# Mutating a nanobody against ribonuclease P protein component 1

The surface this nanobody covers on archaeal ribonuclease P protein component 1 runs from the N-terminal loop across exposed strands to a short helix, mixing hydrophobic side chains with acidic ones.

Target sequence: MHELTGLRVRVVLATDGGMIGMEGTVMNETRETLVIEDGHERIVPKRGTTFEFTLDDGSTSVLEGDAIAYRPEDRIKRAGDHRRRSRG

Starting nanobody: QVQLQESGGGLVQPGGSLRLSCAASGDFDSIDNVGWYRQAPGHQRELVAVKLFLGRIFYTESVKGRFTISRDNARKMVYLQMNSLKPEDTAVYYCNALRLLLGSSGTRIEPYWGQGTQVTVSS

A model of the two together, with the target as the first chain:
């Protein structure tokens, strides 16, 4: 179980190609952004951005920012609806 | 809770193929991402392939075009088809499942891991 805040993160895909390769530590999360620090704070949009997180065991997890681009308290579990259905 | 168990590993010659299987038990329908990782001796566990919740698939560069991940929700299975195997693919392969917990205090992720299956590619 890991909160995104505090994890090391790297941008692996982005609509703004200049963000690709950006890395740092997640300092904060809003509905539409991650705030990432690598000496300076950067506000990185979730939508259109794919992130690689490093977990405490050294392994990585890849997440699409679109999947988490809602306020935590207002979130709809939209991402799982298509994939969670068993196919008959 | 989800439990994962891999199978299908073994010894294979370079250029050969293997299909890894991962059987899930428990609440597999709650799982967002499925993936395969590998760990060679002296190295950190690394991502091989992940199928994301919206259907996008990522492969680490060294396996693109050779490996294929798939998920069968009805059978609660995750697969990794490995073709054109090379000695550098030798590793313990782990099935991974990731649950996204979207709460009022932020996003949390819960990884679940299998026990691993050995793949050895040797001439």
């Amino acid at each position: 179980m890991h909160e995104l805040t505090g994890l090391r993160v790297r941008v692996v895909l982005a609509t703004d190609g200049g963000m690709i390769g950006m890395e740092g530590t997640v300092m904060n999360e809003t509905r539409e952004t991650l705030v990432i620090e690598d000496g300076h704070e950067r506000i990185v949009p979730k939508r259109g951005t794919t992130f690689e997180f490093t977990l405490d065991d050294g392994s990585t997890s890849v997440l699409e920012g679109d999947a988490i681009a809602y306020r935590p308290e207002d979130r709809i579990k939209r991402a799982g609806d298509h994939r969670r259905r068993s196919r008959g | 809770q989800v439990q994962l168990q891999e199978s299908g590993g073994g010894l294979v010659q370079p250029g050969g193929s293997l299909r890894l299987s991962c059987a899930a038990s428990g609440d597999f329908d709650s799982i967002d991402n499925v993936g395969w990782y590998r760990q060679a001796p002296g190295h950190q566990r690394e991502l091989v392939a992940v199928k994301l919740f919206l259907g996008r698939i990522f492969y680490t560069e060294s396996v693109k075009g050779r490996f294929t991940i798939s998920r069968d929700n009805a059978r609660k299975m995750v697969y990794l088809q490995m073709n054109s195997l090379k000695p550098e693919d030798t590793a313990v392969y782990y099935c991974n499942a990731l649950r996204l917990l979207l709460g009022s205090s932020g996003t949390r992720i819960e990884p679940y891991w299998g026990q691993g299956t050995q793949v050895t590619v040797s001439s």

Every structure and outcome here is computational, with a prediction rather than an assay deciding each verdict. Numbering is sequential along each chain. Mutations are always in the nanobody, whose binding loops are CDR1, CDR2 and CDR3. Each candidate is built on and compared with the baseline, the best design so far.

## Candidate 1: L52M, L54D, L100F, R108Q

Problem: What happens when three loop leucines and a CDR3 arginine are replaced?

Solution: The candidate underperforms in silico, and its placement is uncertain. R108Q removes the charge behind a salt bridge to target Glu3, while L54D puts an acid near target Glu64. Either could contribute.

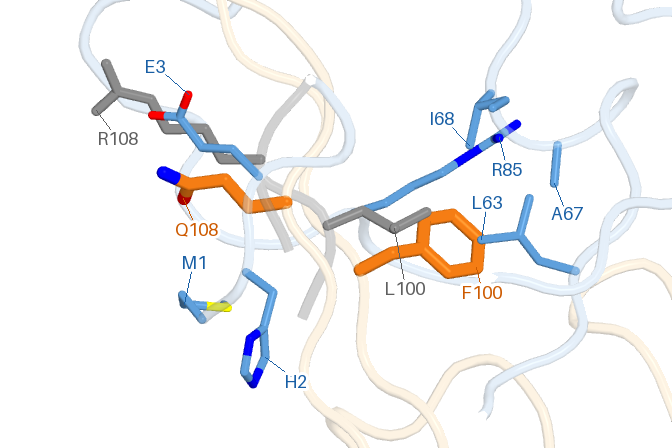
R108Q and L100F near target Glu3 and Leu63, with old side chains gray, new ones orange and target residues blue. In every panel, a dashed line is a polar contact in that particular model; a bond that most other predictions lack is treated as absent in the text.

## Candidate 2: S30N, L52I, F53L, R108Y

Problem: How does the nanobody fare with mutations across all three loops?

Solution: It is predicted to bind far worse, with no reliable orientation. F53L removes a ring that lay against target Ala67, Ala79 and Arg83, and tyrosine at 108 cannot form the salt bridge to target Glu3. The individual effects cannot be separated.

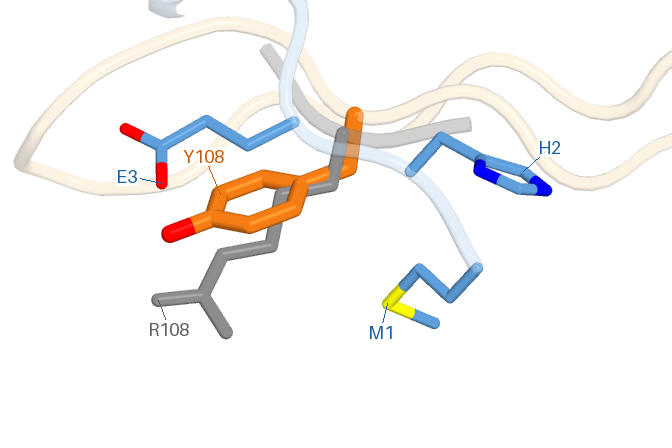
R108Y beside target Met1, His2 and Glu3.

## Candidate 3: F53M, L100Q, L102I, P111R

Problem: What follows from a methionine in CDR2 and a more polar CDR3?

Solution: These mutations are predicted to strengthen binding, and all enter the baseline. The nanobody shifts. Like the proline before it, its Arg111 touches target Leu55, but it adds a salt bridge to target Asp57 and a hydrogen bond to target Ser59.

Binder residue 102 moves from target Arg75 to Ile68 and Tyr70, plausibly better company for a hydrophobic side chain. Binder Met53 and Gln100 retain contact with target Ala67 and Leu63, respectively. No single mutation can take the credit.

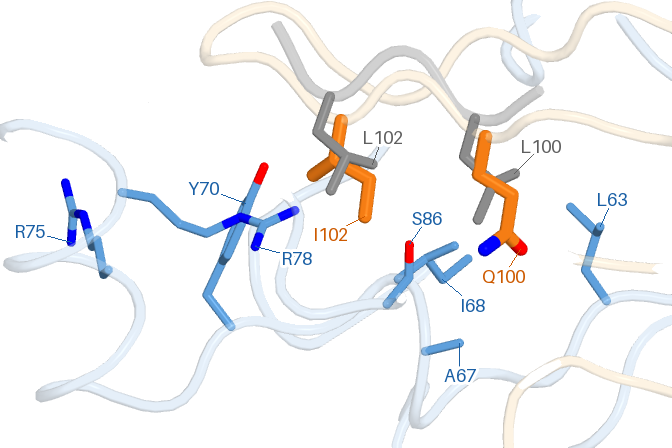
L102I and L100Q among target Leu63, Ile68, Tyr70 and Arg75.

## Candidate 4: D29L, Q100P

Problem: What do a leucine in CDR1 and a proline in CDR3 do?

Solution: They are predicted to destabilize the complex greatly. Binder residue 100 leaves target Leu63 for Ile68, and binder Leu98 loses that leucine too. Proline's restricted backbone may reshape the loop. The new Leu29 only grazes target His82.

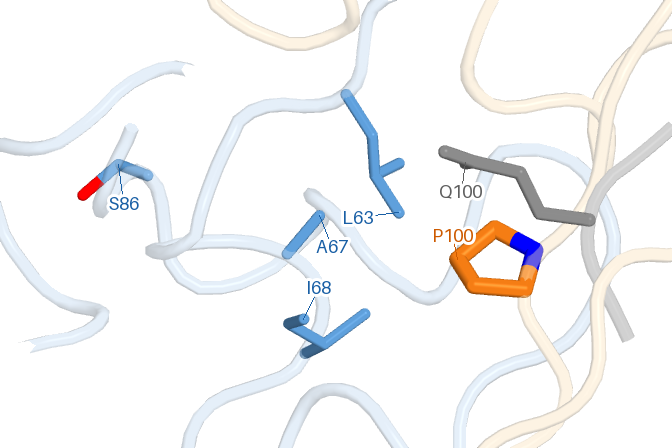
Q100P near target Leu63 and Ile68.

## Candidate 5: I102N, I109N

Problem: How does CDR3 respond when two isoleucines become asparagines?

Solution: Predicted binding weakens sharply, and no dependable arrangement emerges. Binder Ile102 rested against target Ile68 and Tyr70, and binder Ile109 against target His2 and Leu63. Polar amides probably suit these largely hydrophobic spots poorly.

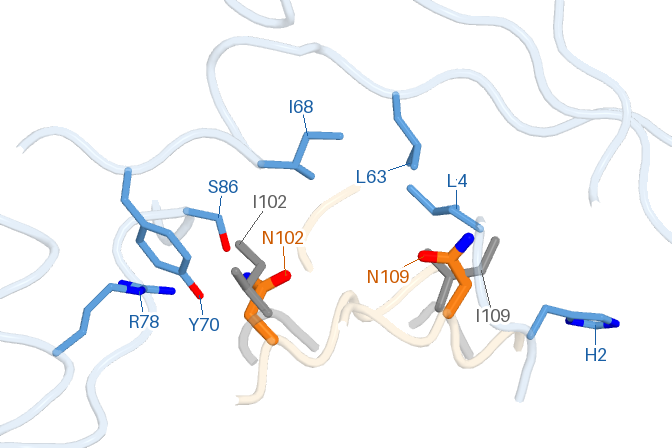
I102N and I109N laid onto the baseline pose, near target His2, Leu63, Ile68 and Tyr70.

## Candidate 6: R56G, F58Y

Problem: What if CDR2 gives up a long side chain and gains a hydroxyl?

Solution: The candidate outperforms in silico and becomes the baseline. Binder Arg56 had touched target Leu13. In the shifted pose, the backbones of binder Gly56 and Met53 hydrogen-bond to target Glu64. Binder Tyr58 lies against target Val12 and Val62, whereas the phenylalanine had no consistent partner. Glycine's flexibility may let the loop settle, though neither mutation is tested alone.

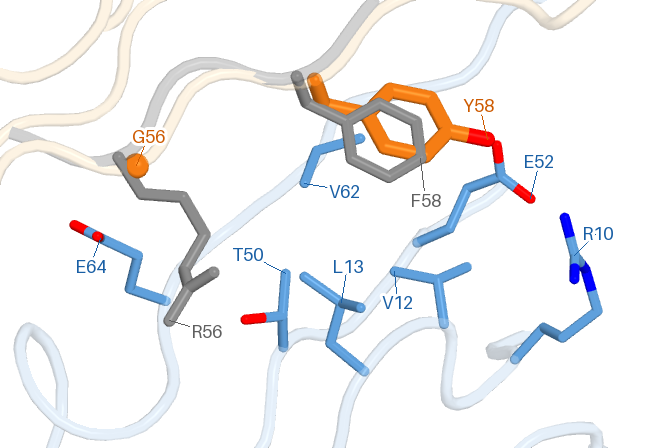
F58Y and R56G with target Val12, Leu13, Val62 and Glu64.

## Candidate 7: L101T, T107S

Problem: What is the effect of shortening two CDR3 side chains?

Solution: The design is predicted to bind much worse. Binder Ser107 keeps threonine's contacts with target Leu4 and Glu29, but binder Thr101 hardly reaches target Met1, which leucine had covered. As the pose shifts, binder Ile102 also loses target Ile68. Reduced hydrophobic contact may outweigh the gains elsewhere.

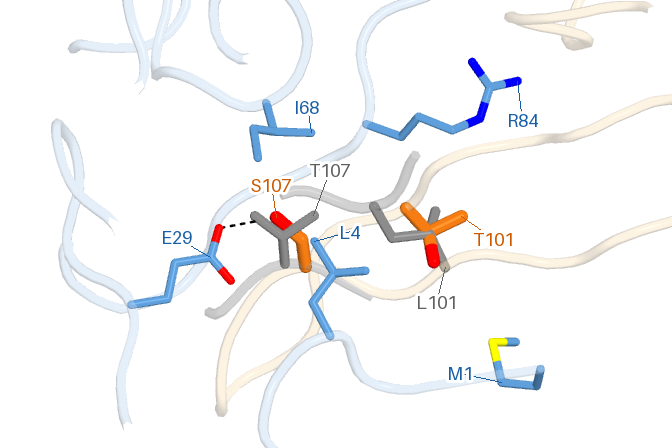
T107S and L101T near target Met1, Leu4 and Glu29.

## Candidate 8: G56D, R111E

Problem: How are acidic side chains in CDR2 and CDR3 received?

Solution: The pair underperforms badly in silico, leaving the complex ill-defined. R111E reverses the charge that paired with target Asp57, and G56D adds an acid where the backbone bonded to target Glu64. Repulsion is plausible at both sites.

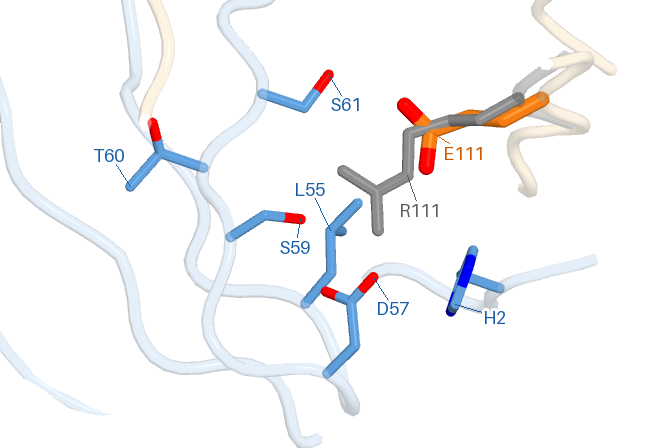
R111E beside target Leu55, Asp57, Ser59 and Ser61.

## Candidate 9: N33K, M53Y, I109L, E110M

Problem: What comes of larger residues in CDR1 and CDR2, plus neighboring swaps in CDR3?

Solution: The complex is predicted to be far less stable, and its geometry is unreliable. Lysine may be too long to replace binder Asn33's hydrogen bond to the backbone of target Val62. The other mutated positions met target Glu64, Leu63 and Met1, so the cause stays open.

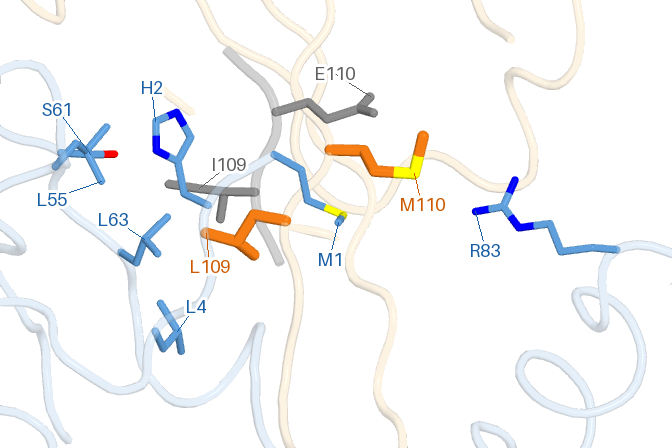
I109L and E110M near target Met1, His2 and Leu63.

## Candidate 10: N33T, L54F

Problem: How do threonine in CDR1 and phenylalanine in CDR2 compare with the baseline residues?

Solution: They are predicted to weaken binding greatly. Binder Phe54 keeps leucine's contacts with target Glu64, Asp66 and Ala67. However, binder Thr33 lacks asparagine's hydrogen bond to target Val62, and binder Gly56 loses its bond to target Glu64. The loops may sit less well along this strand.

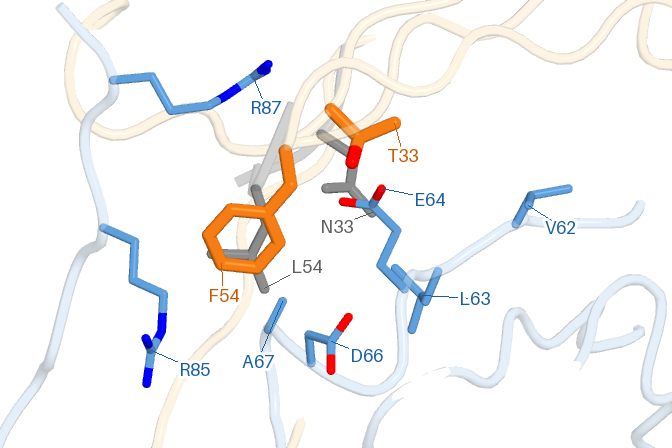
L54F and N33T with target Val62, Glu64, Asp66 and Ala67.

## Candidate 11: M53F, L54P, Y58M, E110G

Problem: What happens when CDR2 is reworked and CDR3 gains a glycine?

Solution: In silico, the candidate falls far behind. Binder residues 53, 54 and 56 all lose their backbone hydrogen bonds to target Glu64; proline at 54 has no amide hydrogen to donate. Binder Met58 only brushes the target valines that tyrosine covered, and binder Gly110 scarcely meets target Met1.

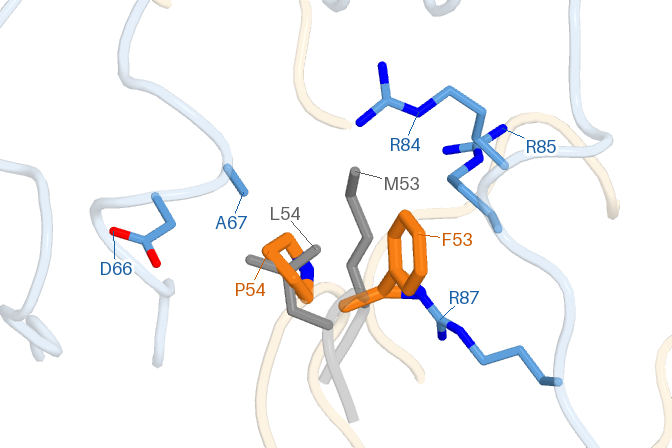
L54P and M53F near target Asp66, Ala67 and Arg85, with the old binder laid onto the new pose.

## Candidate 12: Q100H, R111W

Problem: What do two aromatic rings bring to CDR3?

Solution: Much weaker binding is predicted. Binder Trp111 lies against target Leu55, Ser59, Thr60 and Ser61, but arginine's salt bridge and hydrogen bonds are gone, suggesting that bulk is a poor substitute. Binder residues 100 and 109 also lose target Leu63.

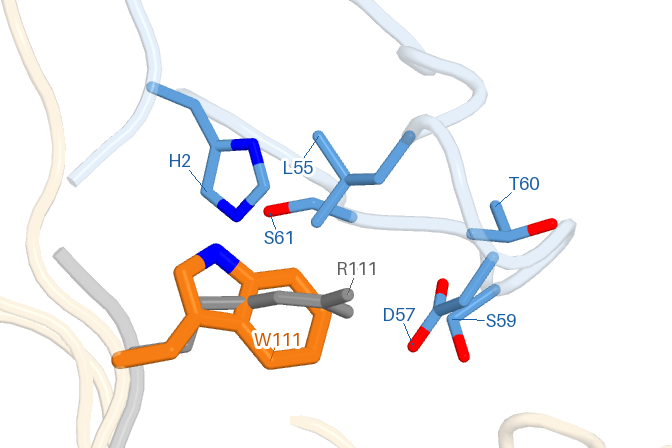
R111W beside target Leu55, Asp57, Ser59 and Ser61.

## Candidate 13: N33S, Y58D, G106Y, T107V

Problem: What results from changing size and polarity in every loop?

Solution: The design underperforms heavily in silico and cannot be placed with confidence. Valine at 107 lacks the hydroxyl that bonded to target Glu29, while Y58D offers a charge to hydrophobic target Val12 and Val62. Both are plausible liabilities.

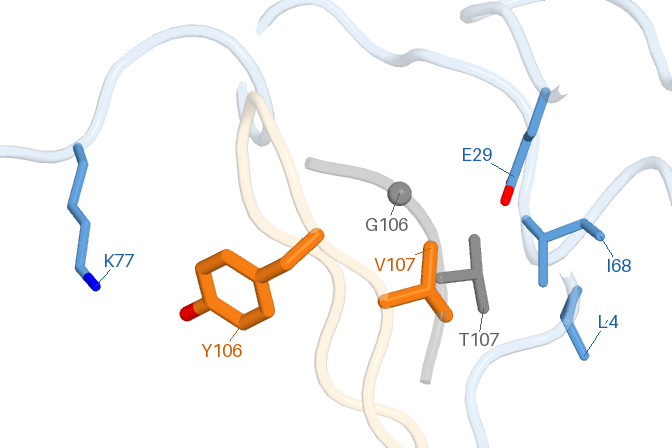
T107V and G106Y laid onto the baseline pose, near target Leu4 and Glu29.

## Candidate 14: Q100L, R111D

Problem: What if CDR3 regains its original leucine and takes an aspartate?

Solution: The mutations are predicted to destabilize the complex severely. Binder Leu100 keeps target Leu63 and adds target Ile68 and Arg85, but binder Asp111 now faces target Asp57 with a like charge. Binder framework residue Arg45 takes over the salt bridge, apparently without making up the loss.

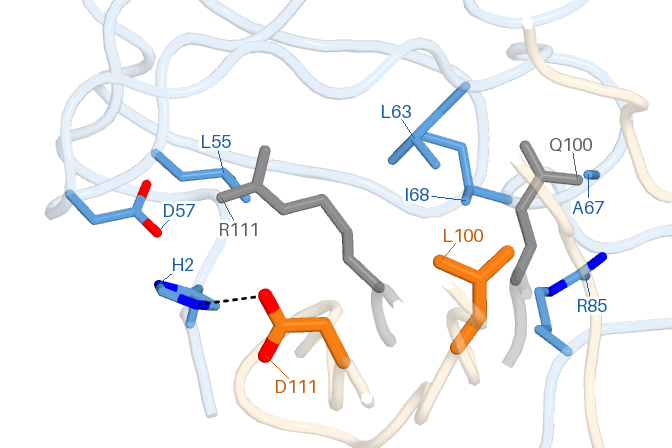
R111D and Q100L with target His2, Asp57, Leu63 and Ile68.

## Candidate 15: L52I, L54Y, I102T, I109N

Problem: How does replacing aliphatic residues in both CDR2 and CDR3 turn out?

Solution: The nanobody is predicted to bind far worse, with no trustworthy pose. As in candidate 5, polar residues replace the isoleucines facing target Ile68 and Leu63. The CDR2 mutations near target Glu64 may also contribute.

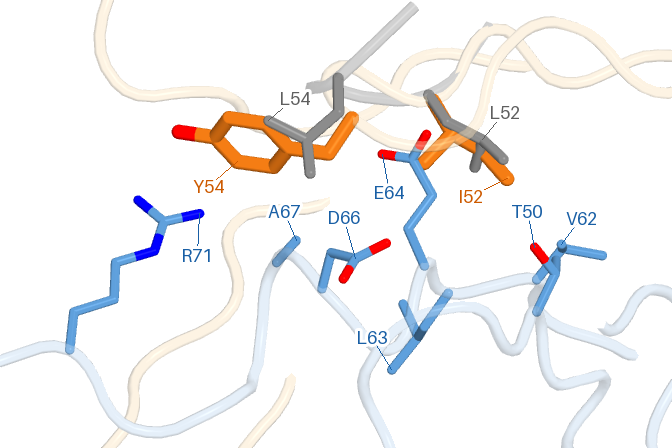
L54Y and L52I laid onto the baseline pose, near target Val62, Glu64 and Ala67.

## Candidate 16: I109V, E110T

Problem: What does trimming two adjacent CDR3 residues do?

Solution: It is predicted to weaken binding. Binder Val109 preserves the backbone bond to target His2 and the contact with target Leu63. Binder Thr110 largely loses target Met1, perhaps because it lacks glutamate's reach.

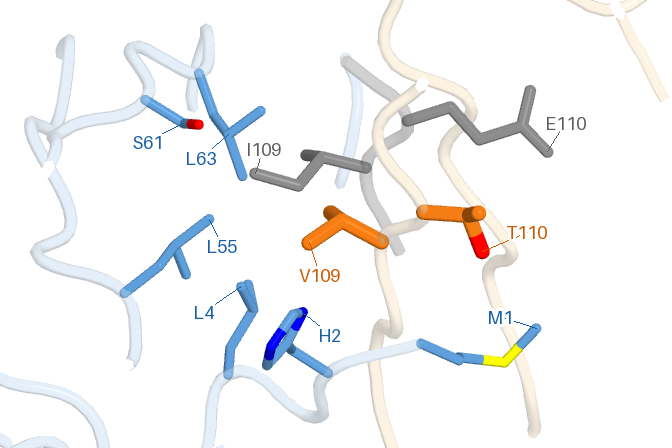
I109V and E110T near target Met1, His2 and Leu63.

## The resulting design

Candidate 6 is the best overall. It carries F53M, R56G, F58Y, L100Q, L102I and P111R and is predicted to bind far better than the start, with moderate confidence in the modelled interface.

Final sequence: QVQLQESGGGLVQPGGSLRLSCAASGDFDSIDNVGWYRQAPGHQRELVAVKLMLGGIYYTESVKGRFTISRDNARKMVYLQMNSLKPEDTAVYYCNALRQLIGSSGTRIERYWGQGTQVTVSS

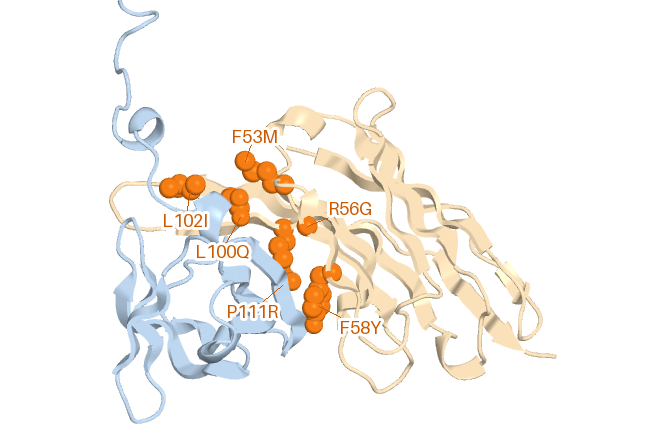
The whole final complex, with the target pale blue, the binder pale orange and side chains that differ from the start as orange spheres.

## What this target wants

Because mutations always come in groups here, preferences at single positions are inferences. Along the target strand from Thr60 to Glu64, the predictions favor hydrogen bonding: binder Asn33 and framework Tyr37 reach the target backbone, while the binder backbone at 53, 54 and Gly56 meets target Glu64. Binder Thr107 and Ile109 pair with the backbone of the target's N-terminal loop, and the threonine hydroxyl reaches target Glu29.

The predictions also favor nonpolar contact, with binder Tyr58 over target Val12 and Val62, and binder Leu101, Ile102 and Ile109 against target Met1, Ile68 and Leu63, respectively. Opposite target Asp57, they favor a long, positive side chain, binder Arg111.

On the binder, they disfavor acids at 56, 58 or 111, proline at 54 or 100, small polar residues at 101, 102 or 109, and replacement of Asn33 or Glu110.